Shaping a nanobody for a helix-turn-helix protein

How does a binder cover a surface where aromatic rings sit among polar and charged side chains? It must bury the rings without stranding groups that need water or a hydrogen bond. Here a nanobody meets that problem on an HTH cro/C1-type domain-containing protein from Chitinophagaceae. All structures and outcomes below are predictions, with no binding measurements behind them.

Target sequence: MPRRKVIRPDIAINRIKGALADSGKTIGELEEHFGVAHSTVSYWVNNKIQPDVYTFYAIAEWLDIDIKDLFHSTKDKKHAAKKP

Starting nanobody: QVQLQESGGGLVQAGGSLRLSCAASGSTTGIIFMGWYRQAPGKQRELVAAIIGLRTAIYANSVKGRFTISRDNAANTVYLQMNSLKPEDTAVYYCNVRSQSGGASPTQYWGQGTQVTVSS

Predicted starting complex, target first:
């Protein structure tokens, strides 16, 4: 085989799909904005492979959102409920 | 399998201008990043400017307001307009292109480098 199979983690790191929906944008619009194939974007939004950090920056700029909103929180939400 | 053709370097006096170009050919449909890095002798290679996707520009702080990056998407060519050049801009400038397709790992391509020399 000319290339090794990519090992895909069983965790959802990016929130690109959610951020698109929150911004009223479609996966097709992301494809057109970046000039990349549907299959590539499908891998991104399903967390099968990650884009690089520059691509995350450009997505956030295009959606007019904070770059951190493209990621799921790594903080324990159970502890976030401490405040009265 | 992307081939890069760089041009536009040279010698210029401080305050002058140069325009770099980099044309990509071959398997270009996965290109998501086109831009320039530079390296002065004894220093690390640093990002200068890039177009991410088709139109999102980023710049190193040291060149903001003086350099302008643009992309001709039909020609798969990126341009760096360098105005108000300073001696500290002297370096070899390398075109850098990055692509990603489907589930494959990202691939980087580098140009041969072009010398920019800014004399006082």
């Amino acid at each position: 085989m000319p290339r090794r199979k990519v090992i895909r983690p069983d965790i959802a790191i990016n929130r690109i799909k959610g951020a698109l929906a929150d911004s009223g944008k479609t996966i097709g619009e992301l494809e057109e904005h970046f000039g990349v194939a549907h299959s590539t974007v499908s891998y991104w939004v399903n967390n099968k492979i990650q884009p690089d950090v520059y691509t995350f920056y450009a997505i956030a700029e295009w959606l007019d959102i904070d770059i951190k909103d493209l990621f799921h929180s790594t903080k324990d939400k159970k502890h976030a409920a401490k405040k009265p | 399998q992307v081939q890069l053709q760089e041009s536009g370097g040279g010698l210029v006096q401080a305050g002058g201008s140069l325009r770099l170009s980099c044309a990509a050919s071959g398997s270009t449909t996965g290109i998501i990043f086109m831009g320039w890095y530079r390296q002065a002798p004894g220093k690390q290679r640093e990002l200068v400017a890039a177009i991410i996707g088709l139109r999102t520009a980023i710049y190193a702080n040291s060149v903001k307001g003086r350099f302008t990056i643009s992309r001709d998407n039909a020609a798969n060519t990126v341009y760096l307009q360098m105005n108000s050049l300073k001696p500290e801009d002297t370096a070899v400038y390398y075109c850098n292109v990055r692509s990603q397709s489907g589930g494959a790992s990202p691939t980087q391509y580098w140009g041969q480098g072009t010398q920019v020399t800014v004399s006082s």

Numbering runs sequentially along each chain and follows no antibody scheme. Initially, binder Phe33 in the CDR1 loop, framework Leu47, and Ile52 and Ile58 in CDR2 gather around target Tyr54. Binder Leu54 lies against target His33, Phe34 and Gly35, while CDR3 makes polar contacts with target Thr40, Trp44 and Asp52. Each candidate modifies the working design, the best one so far.

1. Q: Is the L54A, I58V candidate predicted to be the better binder? A: No, it is predicted to be far worse. In CDR2, Ala54 only grazes target His33, Val58 keeps target Tyr57 but loses Tyr54, and Arg55 drops its hydrogen bond to target His33. Both mutations remove nonpolar surface, so reduced burial is a plausible cause.

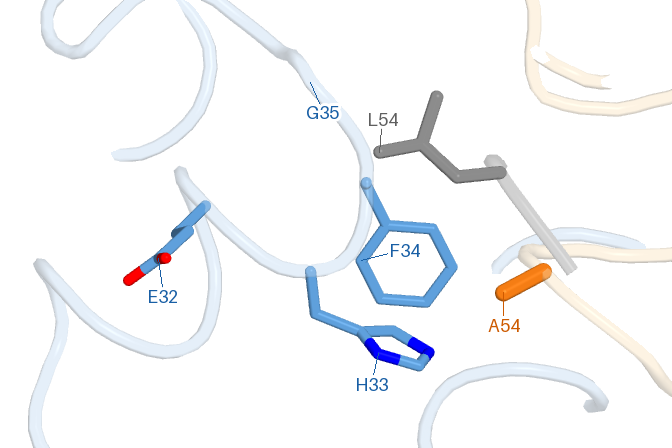
L54A, with the old side chain gray, the new one orange, and target Glu32 through Gly35 blue. Each close-up shows one of several predicted models, with close polar atoms joined by dashes; some don't hold up in repeat predictions, and the text doesn't count them.

2. Q: Could I52Y with G103P weaken the interaction? A: Yes, the predicted loss is large. Binder Ile52 normally rests on target Tyr54 and Ala58, while Gly103 skims target Tyr43 and Ile49. The candidate cannot be placed reliably, so crowding by tyrosine or stiffening by proline remains a guess.

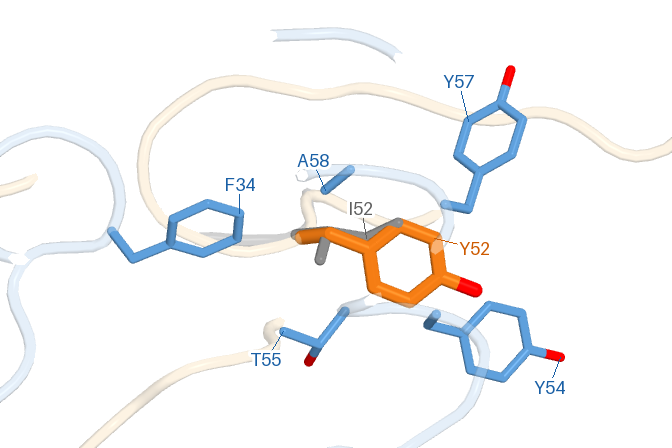
I52Y laid onto the earlier pose, near target Phe34, Tyr54 and Ala58.

3. Q: If built, would the L54H, G102R candidate beat the working design? A: Probably not; it is predicted to fall short. In CDR3, Arg102 keeps the backbone hydrogen bond to target Thr40 and adds packing on Ser39 and Tyr43. But the more polar His54 only brushes the patch that leucine covers, which may outweigh those gains.

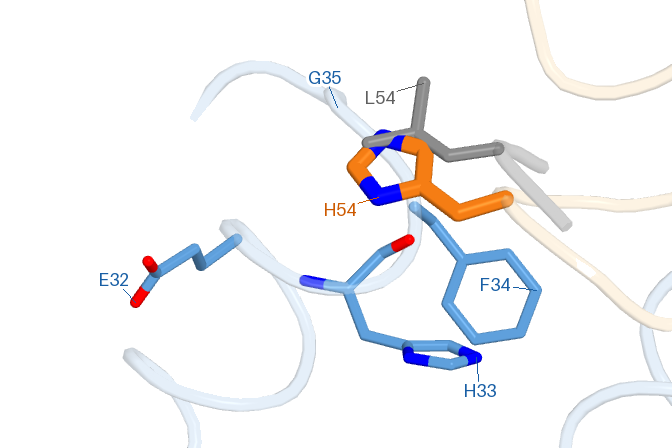
L54H beside target Glu32, His33, Phe34 and Gly35.

4. Q: What do F33P and T56N do to affinity? A: They lower predicted affinity sharply. The mutations replace the binder's ring against target Tyr54 and its threonine against target Ala58. Lost packing could matter, but no dependable pose emerges to show it.

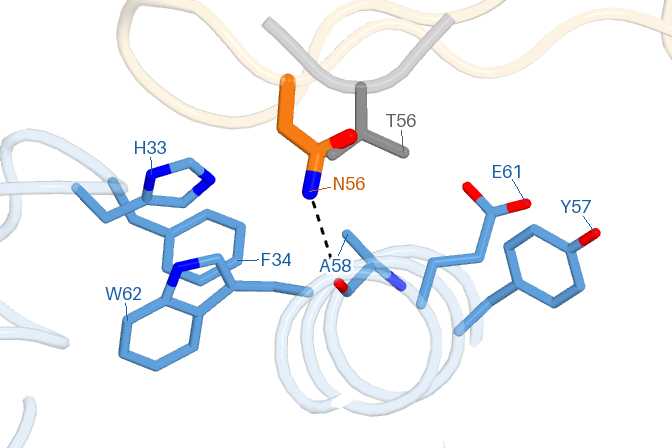
T56N with target Tyr57, Ala58 and Glu61.

5. Q: Does I52V with A104P strengthen binding? A: No, predicted binding stays about the same, and neither mutation is kept. Binder Val52 still meets target Tyr54 and Ala58, suggesting that a smaller branched side chain suffices. Binder Pro104 remains peripheral, while Gln100 gains packing on target Ile49 and Gly102 loses its bond to target Thr40.

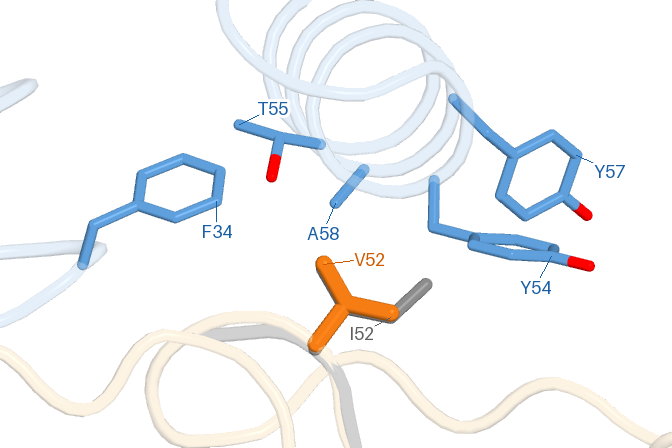
I52V near target Tyr54, Thr55 and Ala58.

6. Q: What would you expect from T56A and A104G? A: Expect weaker binding. Binder position 56 trades target Ala58 for Phe34, and position 104 loses its light touch on target Ile49. Binder Leu54 also leaves target His33 and Phe34, and Arg55 loses its hydrogen bond, so threonine may help seat CDR2.

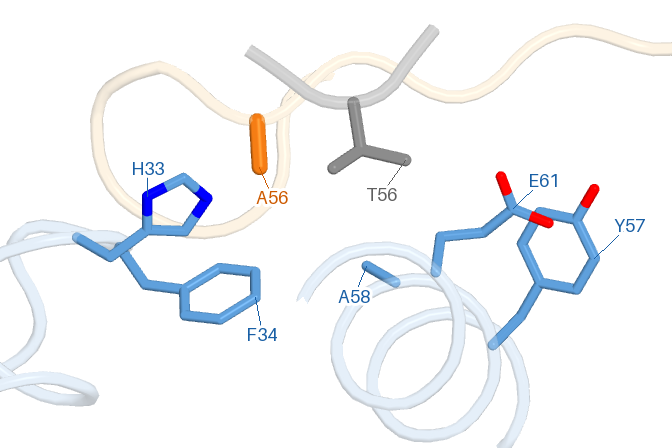
T56A with target His33, Phe34 and Ala58.

7. Q: Is the S101Y, G103Q candidate predicted to be the better binder? A: Yes, it is predicted to be better and becomes the working design. Where binder Ser101 only skims target Thr40, Tyr101 rests on target Ala37; Gln103 stays in light contact with target Ile49. Binder Pro106 gains target Asp52, although Arg55 loses its hydrogen bond to target His33. Broader CDR3 packing may explain the gain, but the credit belongs to the pair.

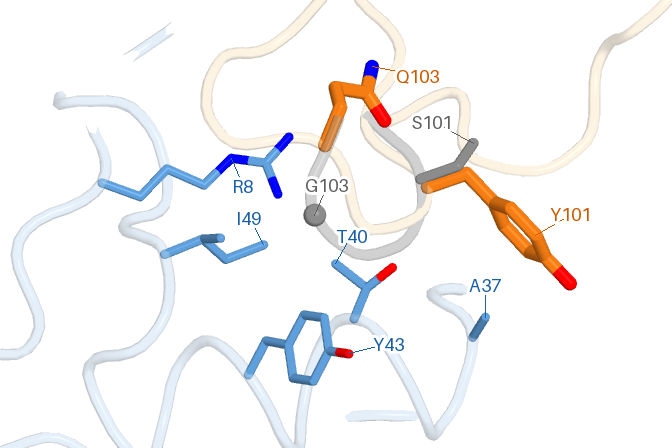
S101Y and G103Q near target Ala37, Thr40, Tyr43 and Ile49.

8. Q: Could I31M with A104R weaken the interaction? A: Yes, weaker binding is predicted. Binder position 31 has no stable target contact either way, and Arg104 merely grazes target Ile49. Binder Gln103 gains target Tyr43 as Pro106 loses target Asp52, an exchange that does not clearly explain the result.

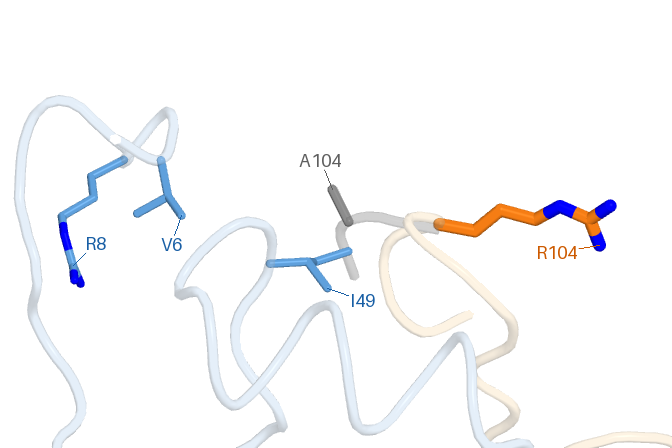
A104R with target Val6, Arg8 and Ile49.

9. Q: If built, would the G53L, G102L candidate beat the working design? A: Probably not; it is predicted to fall far short. Binder Leu53 reaches target Phe34, Thr55 and Ala58, but its neighbour Leu54 loses target Phe34 and Gly35. Binder Leu102 exchanges the backbone bond to target Thr40 for packing on Ser39 and Tyr43. Bulk in place of glycine may displace more useful contacts.

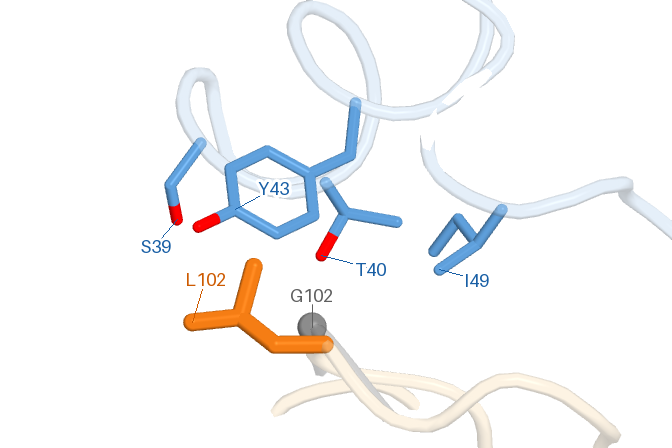
G102L beside target Ser39, Thr40 and Tyr43.

10. Q: What do F33I and I52P do to affinity? A: They greatly lower computed affinity. Both binder positions keep their packing on target Tyr54, and Ile33 adds target Asp52, so the contacts offer no explanation. The missing aromatic ring or proline's restricted backbone could be responsible.

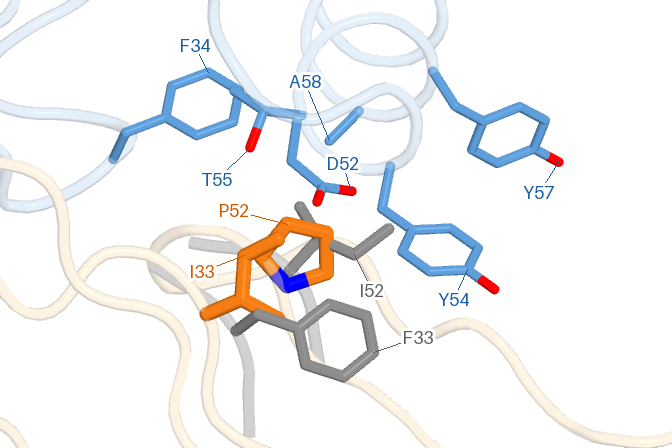
I52P and F33I around target Asp52, Tyr54 and Ala58.

11. Q: Does G53M with R55L strengthen binding? A: No, modelled binding gets much weaker. In the working design, Gly53 brushes target Phe34 and Arg55 leans on target His33; the candidate has no trustworthy placement. Together with candidate 9, this suggests that the CDR2 turn needs glycine's small size or flexibility, though neither isolates it.

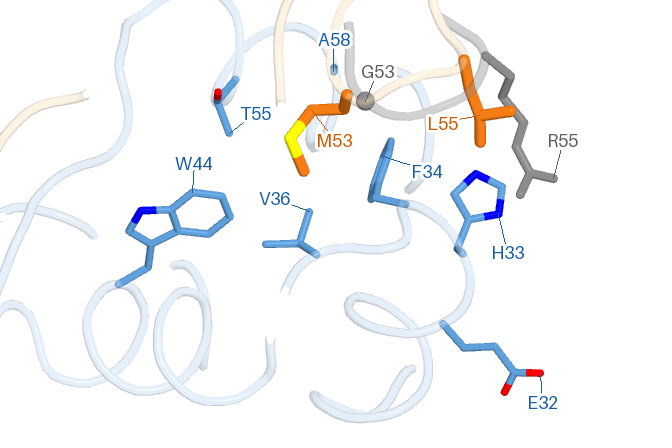
G53M and R55L with target His33, Phe34 and Trp44.

12. Q: What would you expect from F33M and L54N? A: Expect much weaker binding. Binder Met33 still meets target Tyr54. Binder Asn54 forms a backbone hydrogen bond with target Phe34 but, of leucine's packing partners, keeps only Gly35. Binder Thr56, Tyr101 and Pro106 lose packing too, which the new contacts apparently cannot repay.

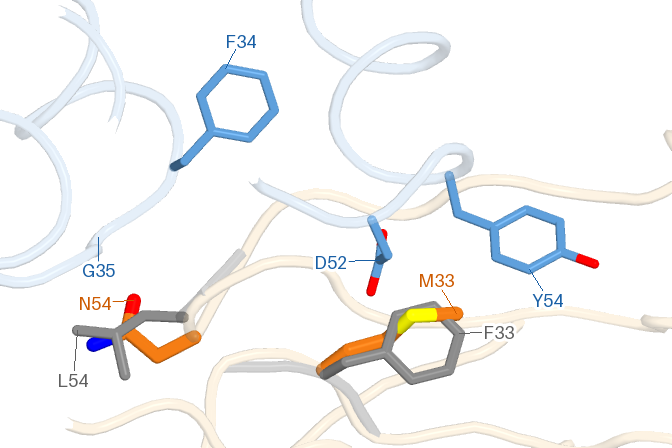
L54N and F33M near target Phe34, Gly35 and Tyr54, with the old binder laid onto the new pose.

13. Q: Is the R55K, P106K candidate predicted to be the better binder? A: No, it is predicted to be worse. Binder Lys55 keeps target His33. Binder Lys106 gives up target Asp52 to rest on Pro51 and bond to the Gln50 backbone, while binder Arg98 loses target Tyr54. Replacing rigid proline with flexible lysine may loosen CDR3.

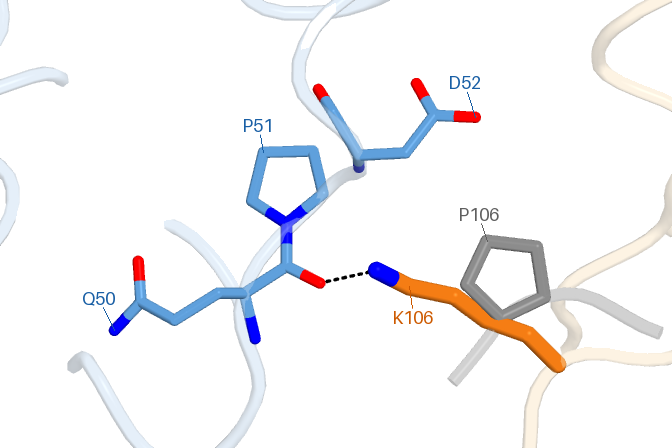
P106K beside target Gln50, Pro51 and Asp52.

14. Q: Could Q103M with A104Q weaken the interaction? A: Unlikely; predicted binding stays similar, and the working design stands. Binder Met103 gains packing on target Tyr43, while Gln104, like alanine, only skims target Ile49. An added contact need not bring a net benefit.

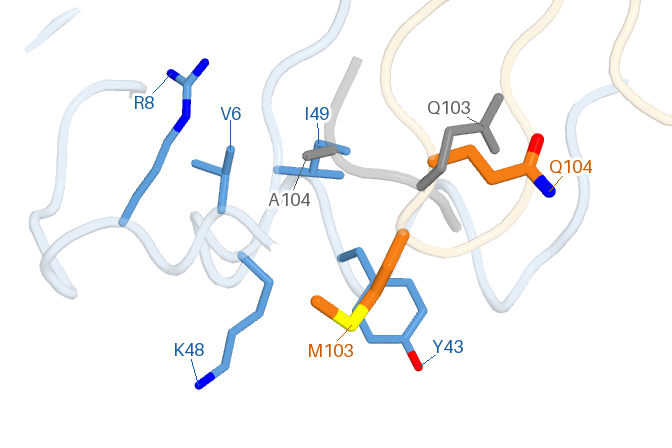
Q103M and A104Q near target Tyr43, Lys48 and Ile49.

15. Q: If built, would the R55Q, G102Q candidate beat the working design? A: Most likely, yes; it is predicted to bind better, and both mutations carry forward. Binder Gln55 holds target His33 without a positive charge, and Thr56 gains target Tyr57. Binder Gln102 lies against target Tyr43, while the backbone bond to target Thr40 passes to binder Tyr101, which leaves target Ala37. Adding ring contacts while preserving that bond may be what helps.

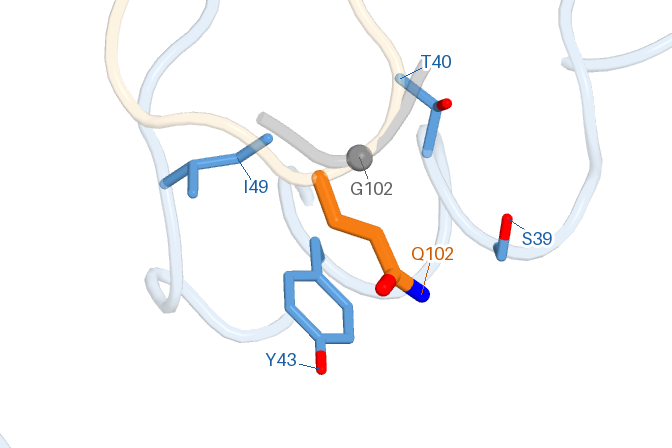
G102Q beside target Ser39, Thr40 and Tyr43.

16. Q: What do T56L and Y101E do to affinity? A: They lower predicted affinity steeply. Binder Leu56 keeps target Tyr57 and Ala58 and adds Glu61, while binder Glu101 loses the backbone bond to target Thr40. That loss, or a greasy side chain pressed against a carboxylate, could account for the drop.

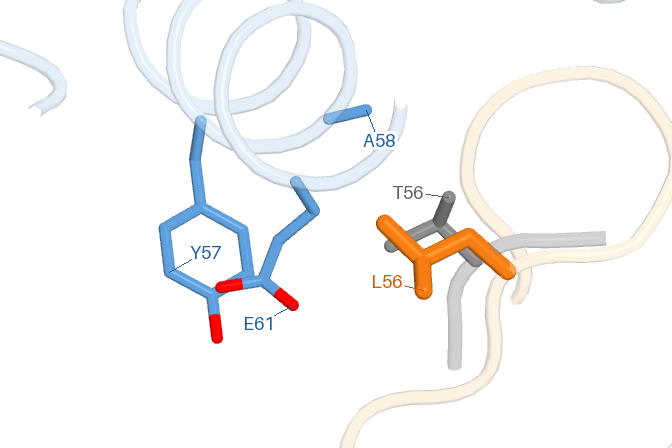
T56L with target Tyr57, Ala58 and Glu61.

17. Q: Does T56Y with Q103G strengthen binding? A: No, predicted binding gets weaker. Binder Tyr56 reaches target His33, Phe34, Ala58 and Trp62 and hydrogen bonds to Glu61 and the Trp62 backbone; binder Gly103 stays peripheral. But the pose shifts, separating binder Ile32 from target Trp44 and breaking the bond from binder Tyr101 to target Thr40. The large ring may win its contacts at the expense of others.

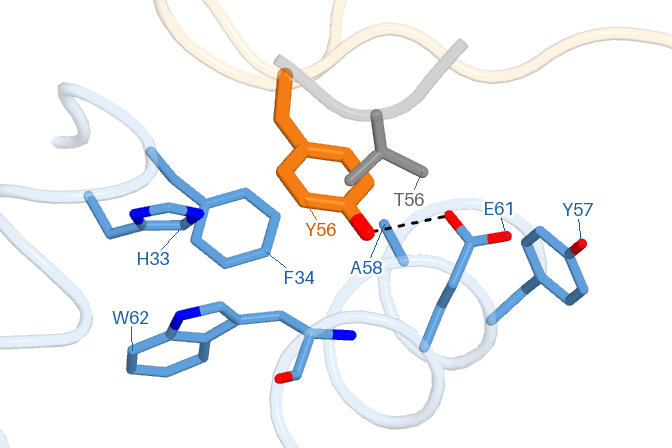
T56Y with target His33, Phe34, Glu61 and Trp62.

The best design overall is candidate 15, which carries R55Q, S101Y, G102Q and G103Q. It is predicted to bind better than the start, with moderate confidence in its modelled interface.

Final sequence: QVQLQESGGGLVQAGGSLRLSCAASGSTTGIIFMGWYRQAPGKQRELVAAIIGLQTAIYANSVKGRFTISRDNAANTVYLQMNSLKPEDTAVYYCNVRSQYQQASPTQYWGQGTQVTVSS

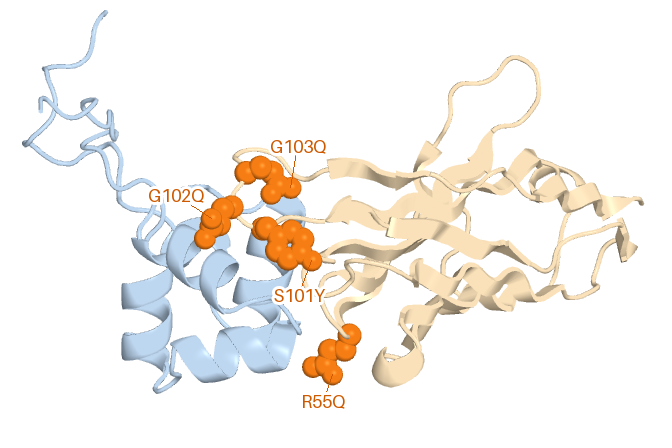
The final complex, with the target pale blue, the binder pale orange and the side chains changed from the start as orange spheres.

What does this target want? The predictions favor a nonpolar cradle for target Tyr54, made of aromatic Phe33 and branched Ile52 and Ile58 on the binder, with valine apparently tolerated at 52. They favor Leu54 across target His33 to Gly35, with glycine at 53 and compact threonine at 56. Glutamines at binder positions 55 and 102, favored as a pair, lie against target His33 and Tyr43. Elsewhere in the preferred binder, Ile32 and Gln100 meet target Trp44, the Gln100 and Tyr101 backbones bond to target Thr40, and Pro106 rests on target Asp52.

The predictions disfavor candidates that shrink binder Leu54 or make it polar, enlarge Gly53, put proline or tyrosine at 52, replace Phe33 or Thr56, or add charge to CDR3. Because every mutation comes paired with another, these preferences are inferences, but together they favor extending CDR3 packing while leaving the aromatic contacts of CDR1 and CDR2 in place.